Target, small ribosomal subunit protein bS6 from Acidobacteriota: MRLYDIVALVTPDLNDEDAQKVASEYRKILSDGGAEIVKDETWGRRRLAFPILRKREAYYHYFQVSAEPAAIAETERRMKLSDQVLRHLAVRADLELKRAAKSAVRQREKAAKRPPRPPAPMAPTVPPPSAEASAPAEKGEPS

Starting design, a 73-residue minibinder: QDVEEAETALNIWRVFKGSTIILLRLARLLERLDRGGDRELVREIKRALREFLAESDVSPDIADYFRRVLRNQ

This is the structural model for those sequences.
Amino acid sequence: MRLYDIVALVTPDLNDEDAQKVASEYRKILSDGGAEIVKDETWGRRRLAFPILRKREAYYHYFQVSAEPAAIAETERRMKLSDQVLRHLAVRADLELKRAAKSAVRQREKAAKRPPRPPAPMAPTVPPPSAEASAPAEKGEPS
Amino acid sequence: QDVEEAETALNIWRVFKGSTIILLRLARLLERLDRGGDRELVREIKRALREFLAESDVSPDIADYFRRVLRNQ
């Protein structure tokens, strides 16, 4: 089992409730494939820095899962076929970190022997993706 | 493929700027995009890597990787 971060960008043509139903569908696909759901978070409807399929917004949904690669591959296959998922990205954190460490080992082989291993793994400074802060105070109070 | 993935990763990073893992993916994509990539897309990826290096306490190994990728462009 491996730890994956998966983000799905869901079409803005859906309302909030239907976008959440899409996310729930993929949660079930992941669980049915044997994945353990570590995080399941909506990041809400947001503007895109780069338009996707001529859309300028998308609903962002985030999963962090512990899963076999086959379960991730099946989930990605279904997302690619969906008319409702504009794009997705699945990233395997251990693989990305391992590649960075492998680059450091190559530099050690060129320069000197046995640099120390990196210290304890970097703790990601990943804030909660719910961007609830900065909502302005409401003005429309009842008389 | 790589262009679409890079655009997707940048859109995600703009919302969730604390993710070292998204930046690692962007760095790998940048290595593949240097010949056929959109110049603006390549510039934006480089900007993301530089911003992260300037603002974040990142492991020396990851920082060295990002600096190497930036230098090779």

The site on the target comprised a strand surface (V7, L9, W43, Y60, R87, L89, V91), a loop running from L48 to I52, and a helix carrying E96, L97, R99 and S103. The binder's first helix lay along the strands and the loop, its third also reached the loop, and its second and fourth met the target helix.

All structures and binding outcomes here were in silico predictions from a model of the interface, and none was measured. Each round mutated the parent, the best binder so far, which was replaced only when a variant outperformed it.

## Round 1: E4→D

Binder E4, in helix 1, formed a salt bridge with target R87. Shortening it to aspartate was predicted to be harmless but no help, so the parent stayed. D4 kept the bridge, suggesting that either acid could reach the arginine.

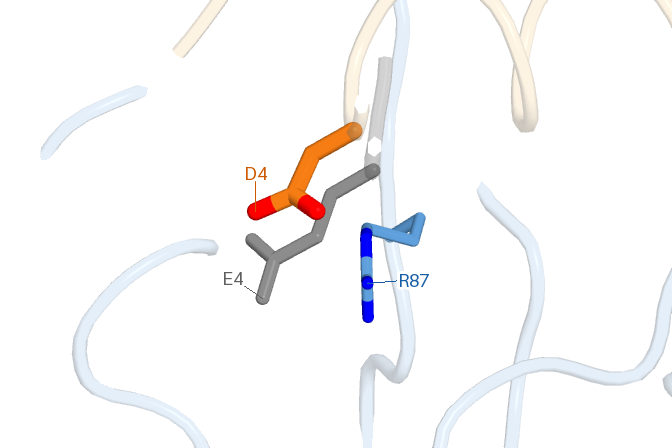
E4→D beside target R87, with the old side chain in gray, the new one in orange and target residues in blue. The close-ups each come from a single predicted structure, whose polar contacts are dashed; the text counts only contacts that most of the models share.

## Round 2: L10→E + F16→H + L24→S

Binder L10 rested on target F50, F16 on target W43, and L24 on target E96 and L97. The variant underperformed severely in silico. It could not be placed reliably on the target, so its contacts were unknown. Losing so much hydrophobic surface was a plausible cause, although no single mutation could be blamed.

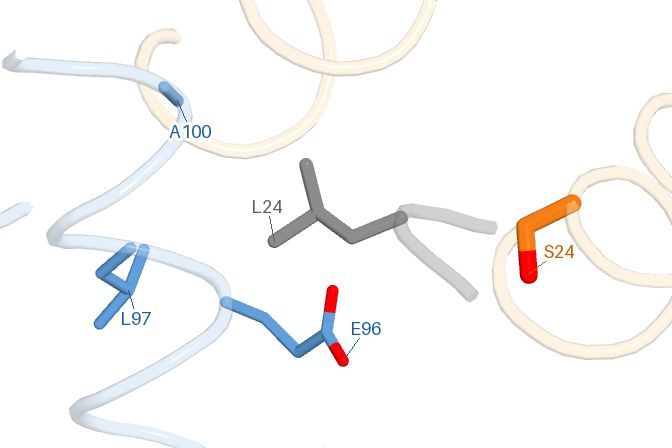
L24→S, with the variant laid onto the parent's pose, near target E96, L97 and A100.

## Round 3: L24→P + L41→A

L24 in binder helix 2 lay against target E96 and L97, while L41 in helix 3 met target F50. This pair was predicted to be very harmful. P24 retained only target E96, A41 made no lasting contact, and the binder shifted. Proline may have distorted its helix, and alanine was probably too short to reach the target loop.

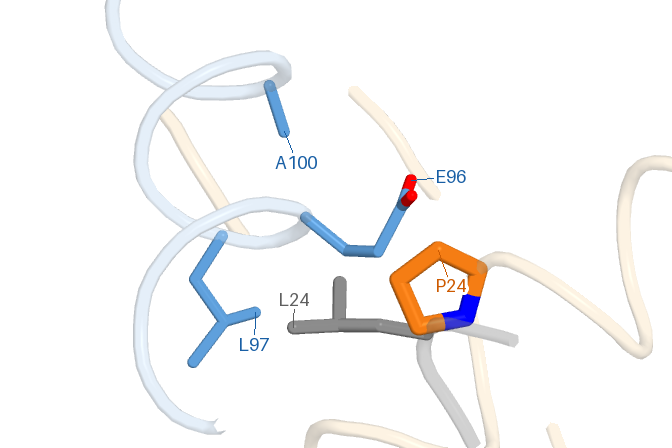
L24→P next to target E96, L97 and A100.

## Round 4: F16→H

F16, in the binder loop after helix 1, leaned on target W43. Histidine outperformed it in silico, and this variant became the parent. H16 still met the tryptophan, and binder R68 gained contact with target Q107. A more polar side chain may have suited this spot, though the contacts gave no clear explanation. The result also pointed to the leucine mutations as the likelier trouble in round 2.

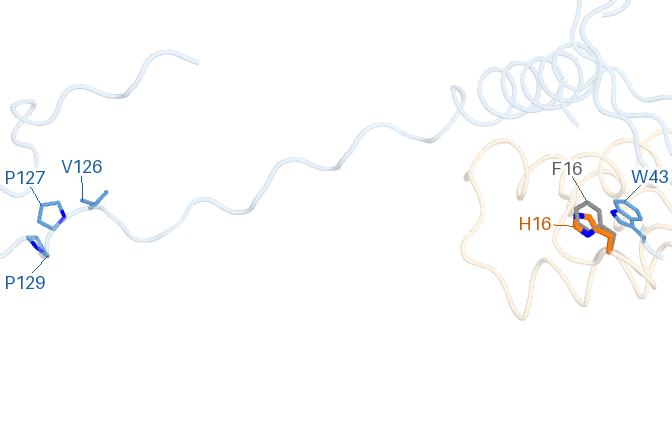
F16→H with target W43, V126, P127 and P129.

## Round 5: N11→V + V15→Y

In helix 1, binder N11 touched target L48 and F50 and hydrogen-bonded to the backbone of target A49 and F50. Binder V15 sat against target W43, R46 and Y60. The variant roughly matched the parent in silico and was not kept.

V11 lost the hydrogen bonds to the loop but reached target I52, while Y15 added a hydrogen bond to target R46. The salt bridge with target R87 passed from binder E4 to E7. Gains and losses may have cancelled.

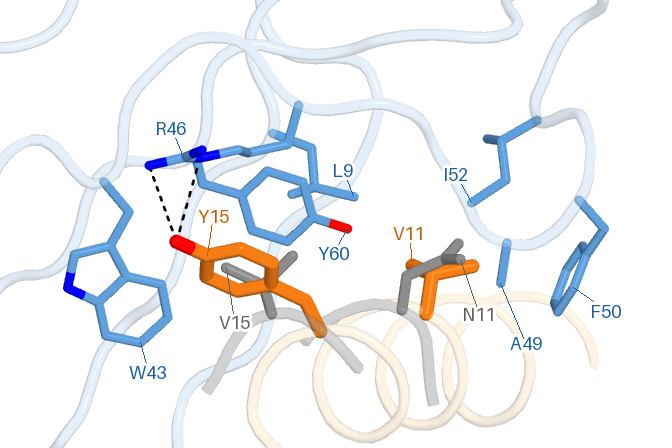
N11→V + V15→Y among target L9, W43, R46, A49, F50, I52 and Y60.

## Round 6: N11→W + L24→Y + R71→D

Binder N11 held the backbone of the target loop, L24 covered target E96 and L97, and R71 in helix 4 grazed target Q107. Together the mutations were predicted to be severely harmful. No dependable binding pose emerged. Large rings at two closely fitted positions may have crowded the interface, but their effects could not be separated from the charge reversal.

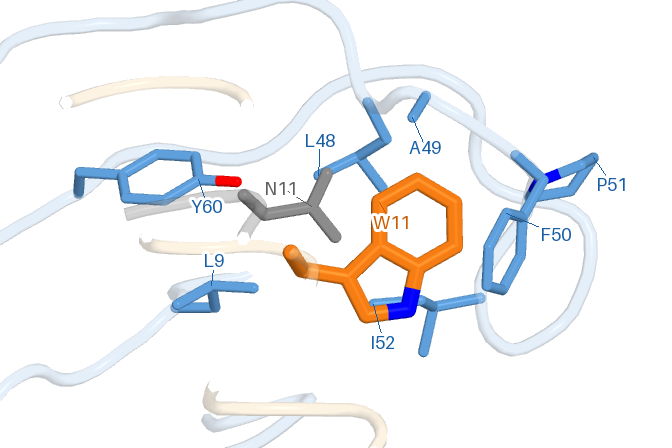
N11→W beside target L9, Y60 and the loop from L48 to I52.

## Round 7: R68→K

From helix 4, binder R68 hydrogen-bonded to target S103 and lay against Q107. Lysine made little difference in silico, and arginine stayed. K68 kept the hydrogen bond but lost the other contact, while binder D64 gained a salt bridge with target R108. Either long, basic donor seemed adequate.

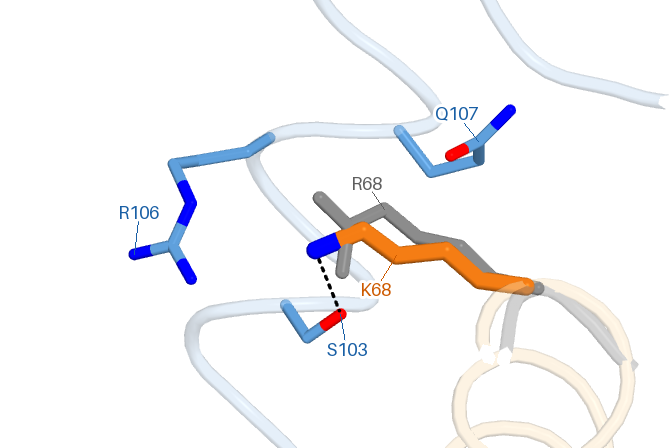
R68→K, with the parent laid onto the new pose, near target S103, R106 and Q107.

## Round 8: E7→D + I21→Y + R71→K

Binder E7 touched target F50, I21 nestled against target V91, A93 and L97, and R71 brushed target Q107. The combination underperformed the parent in silico. D7 hardly reached the phenylalanine, K71 had no stable contact, and Y21 kept the same neighbours. Looser packing at the loop or an awkward fit for tyrosine could have been responsible.

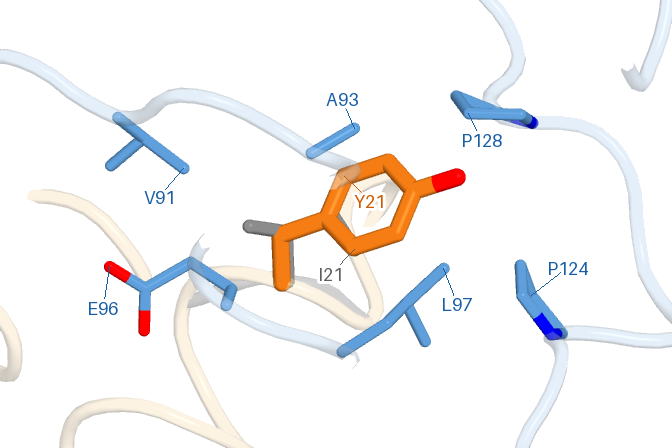
I21→Y, with the parent laid onto the new pose, among target residues including V91, A93, E96 and L97.

## Round 9: L24→Q + R71→I

Binder L24 spanned target E96 and L97, whereas R71 only skimmed target Q107. Replacing both was predicted to be harmful. Q24 lost target L97, and I71 found no steady partner. Nearby, binder R25 lost its salt bridge with target E96, and binder R28 its packing against target R99. Every variant lacking L24 had now underperformed, which suggested that leucine fitted this patch, although it was never mutated alone.

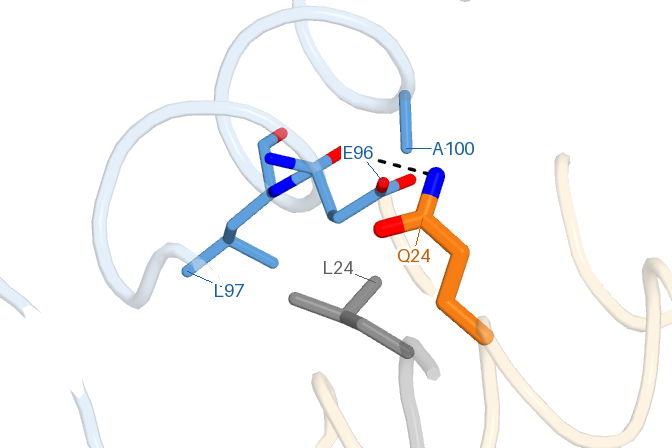
L24→Q facing target E96, L97 and A100.

## Round 10: R28→Y

R28 in binder helix 2 formed a salt bridge with target E96 but also lay against the like-charged target R99. Tyrosine was predicted to be harmless, with no gain to carry forward. Y28 kept only the packing against that arginine, so relief from repulsion may have offset the lost bridge.

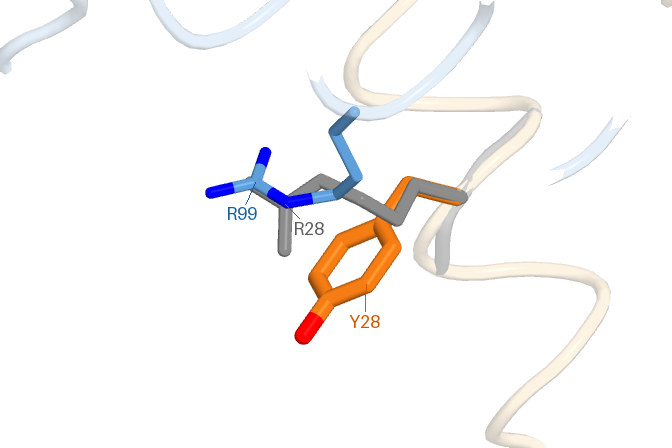
R28→Y beside target R99, with the parent laid onto the new pose.

## Round 11: H16→K

Binder H16 rested against target W43. With lysine there, the design performed about as well in silico, and H16 remained. K16 also met the tryptophan, presumably through its methylene chain, so a ring appeared unnecessary at this position.

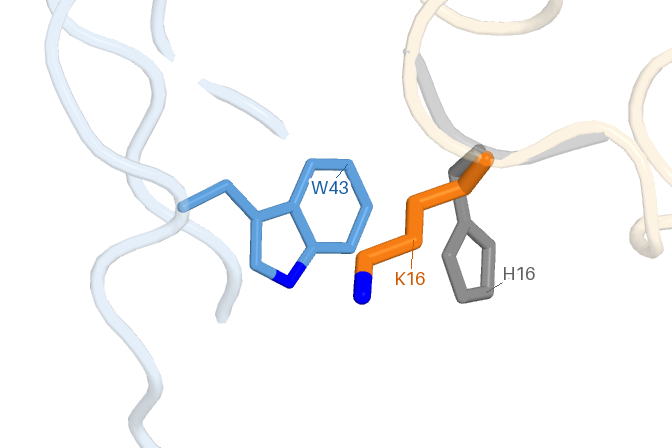
H16→K against target W43.

## Round 12: L10→I + R25→A

Binder L10 contacted target F50. Binder R25, in helix 2, hydrogen-bonded to the backbone of target A90 and paired with target E96. The two mutations were predicted to be helpful, and both entered the parent.

I10 stayed on the phenylalanine, while A25 gave up the polar interactions and settled against target V91. A small nonpolar residue may have fitted better than an arginine, which is costly to strip of water, especially as binder R28 still paired with target E96. The isoleucine could also have contributed.

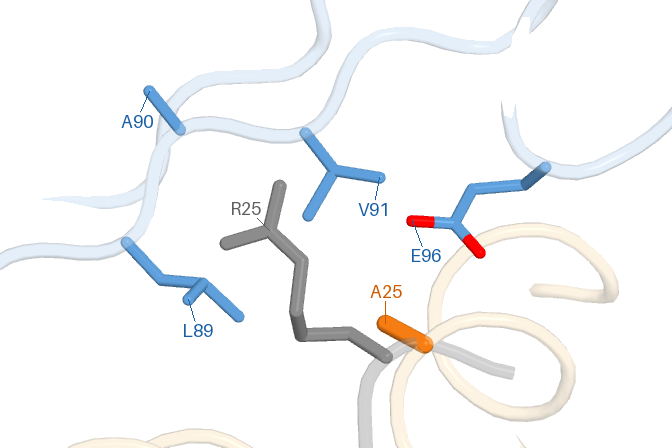
R25→A near target L89, A90, V91 and E96.

## Round 13: R28→E + R50→Q

Binder R28 bridged to target E96 beside R99, while binder R50 in helix 3 had no regular target contact. In silico, the variant underperformed by a wide margin. E28 scarcely reached target R99, Q50 stayed out of contact, the pose moved, and binder R68 lost its hydrogen bond to target S103.

Repulsion from target E96 was a likely cause. Tyrosine had been tolerated at position 28, but it carried no charge and was tested while binder R25 was still present.

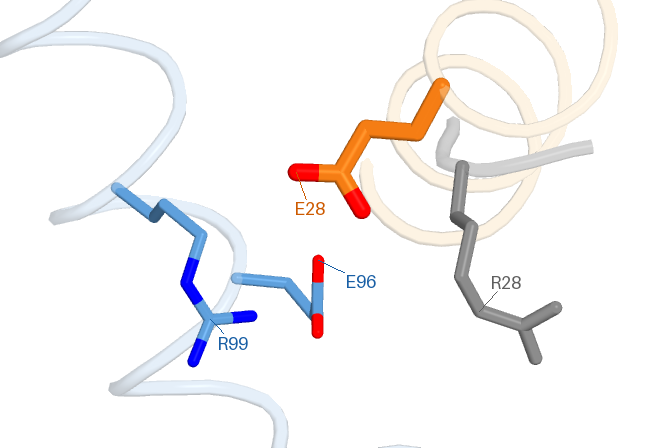
R28→E with target E96 and R99.

## Round 14: E4→W + E5→M

Near the start of helix 1, binder E4 paired with target R87 and E5 lay on target L89. The hydrophobic replacements were predicted to be harmful. Each still touched its partner, but the salt bridge vanished and binder I12 lost contact with target L9. The added nonpolar surface apparently did not repay those losses.

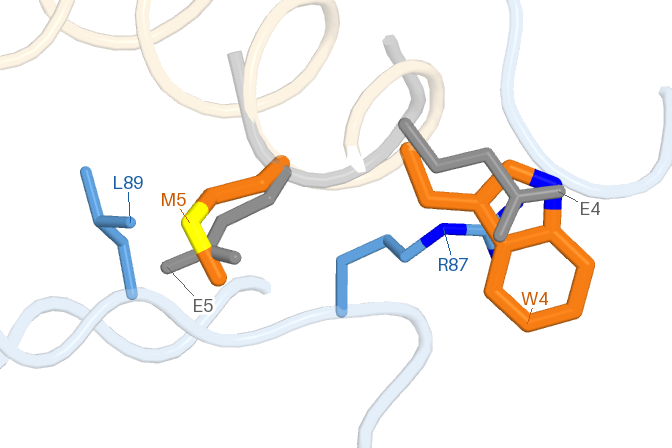
E4→W + E5→M beside target R87 and L89.

## Round 15: E5→D + I22→T + D61→S

Binder E5 contacted target L89, which I22 in helix 2 only grazed, and binder D61 in helix 4 met target A104. This variant underperformed in silico. D5 kept its contact, T22 had none that persisted, and S61 hardly reached the alanine. Binder I12 again lost target L9. Several small packing losses from smaller side chains may have added up.

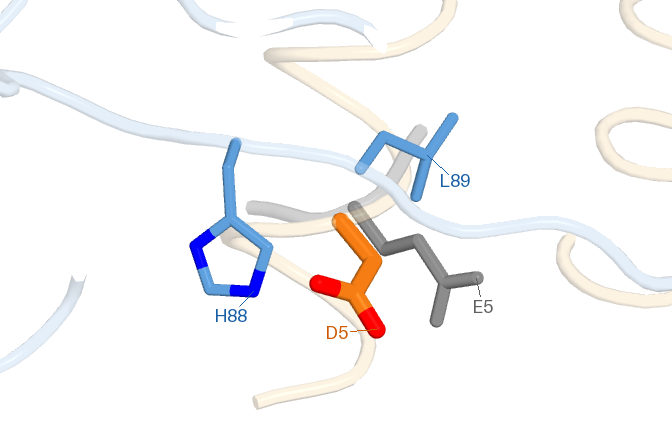
E5→D near target H88 and L89.

## Round 16: E7→R + R50→W

Binder E7 lay against target F50, and binder R50 had no consistent partner on the target. The pair was predicted to be neutral and was left behind. R7 met the same ring, and W50 remained off the interface. Charge at position 7 therefore seemed to matter little.

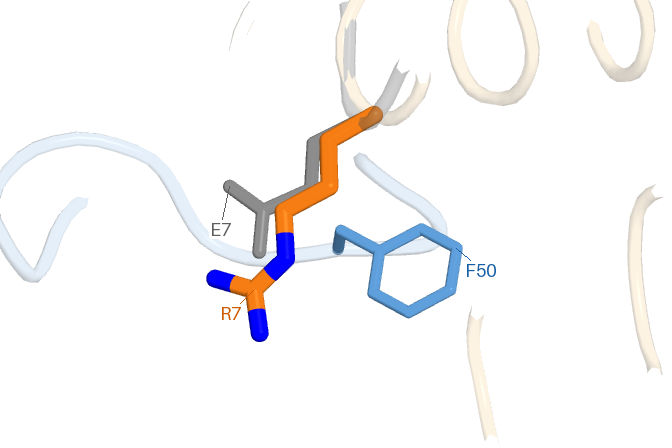
E7→R beside target F50.

## Round 17: E7→I + S19→M + D64→I

Binder E7 touched target F50, while neither S19 in the binder loop nor D64 in helix 4 engaged the target steadily. The triple mutant outperformed the parent in silico and replaced it.

I7 now met target I52, M19 reached target D5, W43 and Y62, and I64 lay against target A104 and Q107. Binder N11 stopped packing against target F50 but kept its hydrogen bonds. Extending nonpolar contact around the existing interface probably helped, though no mutation was isolated.

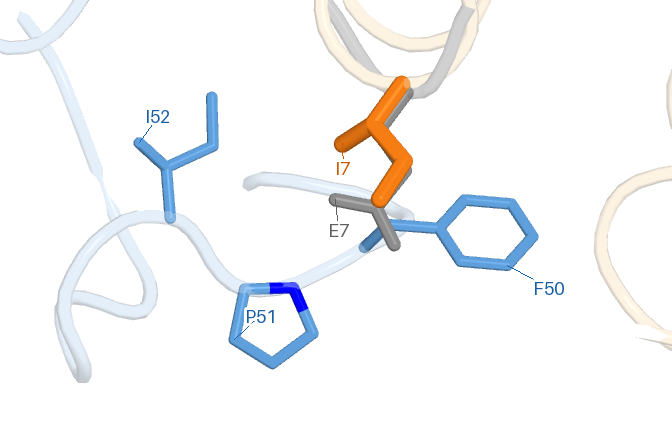
E7→I near target F50, P51 and I52.

## Round 18: H16→R + E40→G

Binder H16 leaned on target W43, and E40 in helix 3 on target F50. These mutations were predicted to be harmless but brought no advantage, so the parent stood. R16 kept the tryptophan contact despite approaching the like-charged target R46, and G40 nearly lost the phenylalanine. Other binder residues around that ring may have made E40 dispensable.

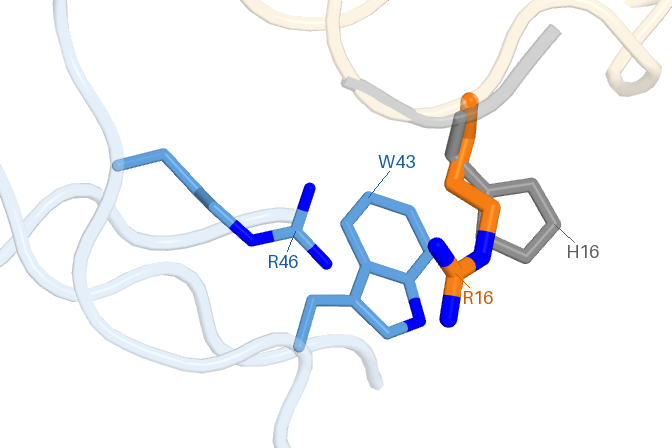
H16→R with target W43 and R46.

## What the predictions favored

The best design came from round 17: QDVEEAITAINIWRVHKGMTIILLALARLLERLDRGGDRELVREIKRALREFLAESDVSPDIAIYFRRVLRNQ

It carried E7→I + L10→I + F16→H + S19→M + R25→A + D64→I and far outperformed the starting design in silico, with a confidently modelled interface.

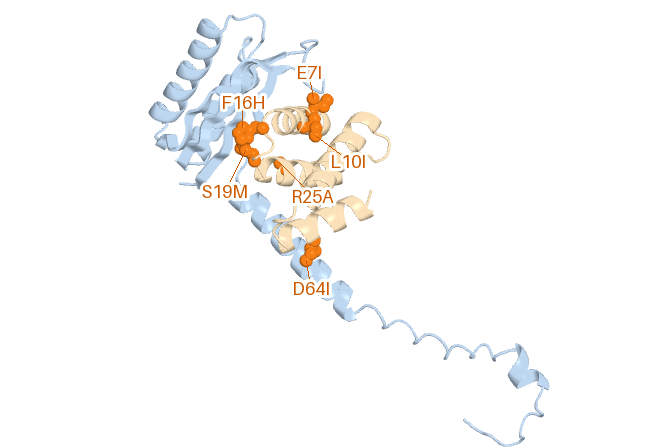
The final complex, with the target in pale blue, the binder in pale orange and side chains changed from the start as orange spheres.

The predictions favored a binder with mostly aliphatic side chains across the site. I12 and V15 covered the target strands, I7, I10 and L41 met the target loop, and I21 and L24 lay on the target helix. M19, A25 and I64 arrived in helpful combinations. Position 16 did better against target W43 with histidine than phenylalanine, and tolerated lysine or arginine.

Among polar contacts, the favored designs kept an acid at binder position 4 for target R87, arginine at 28 near target E96 and a long hydrogen-bond donor at 68 for target S103. Binder N11 held the target loop's backbone, though valine was tolerated alongside Y15. The predictions disfavored combinations that replaced L24, placed an acid at 28, put large rings at 11 or 21, made 4 and 5 hydrophobic, or trimmed 5, 22 and 61 together.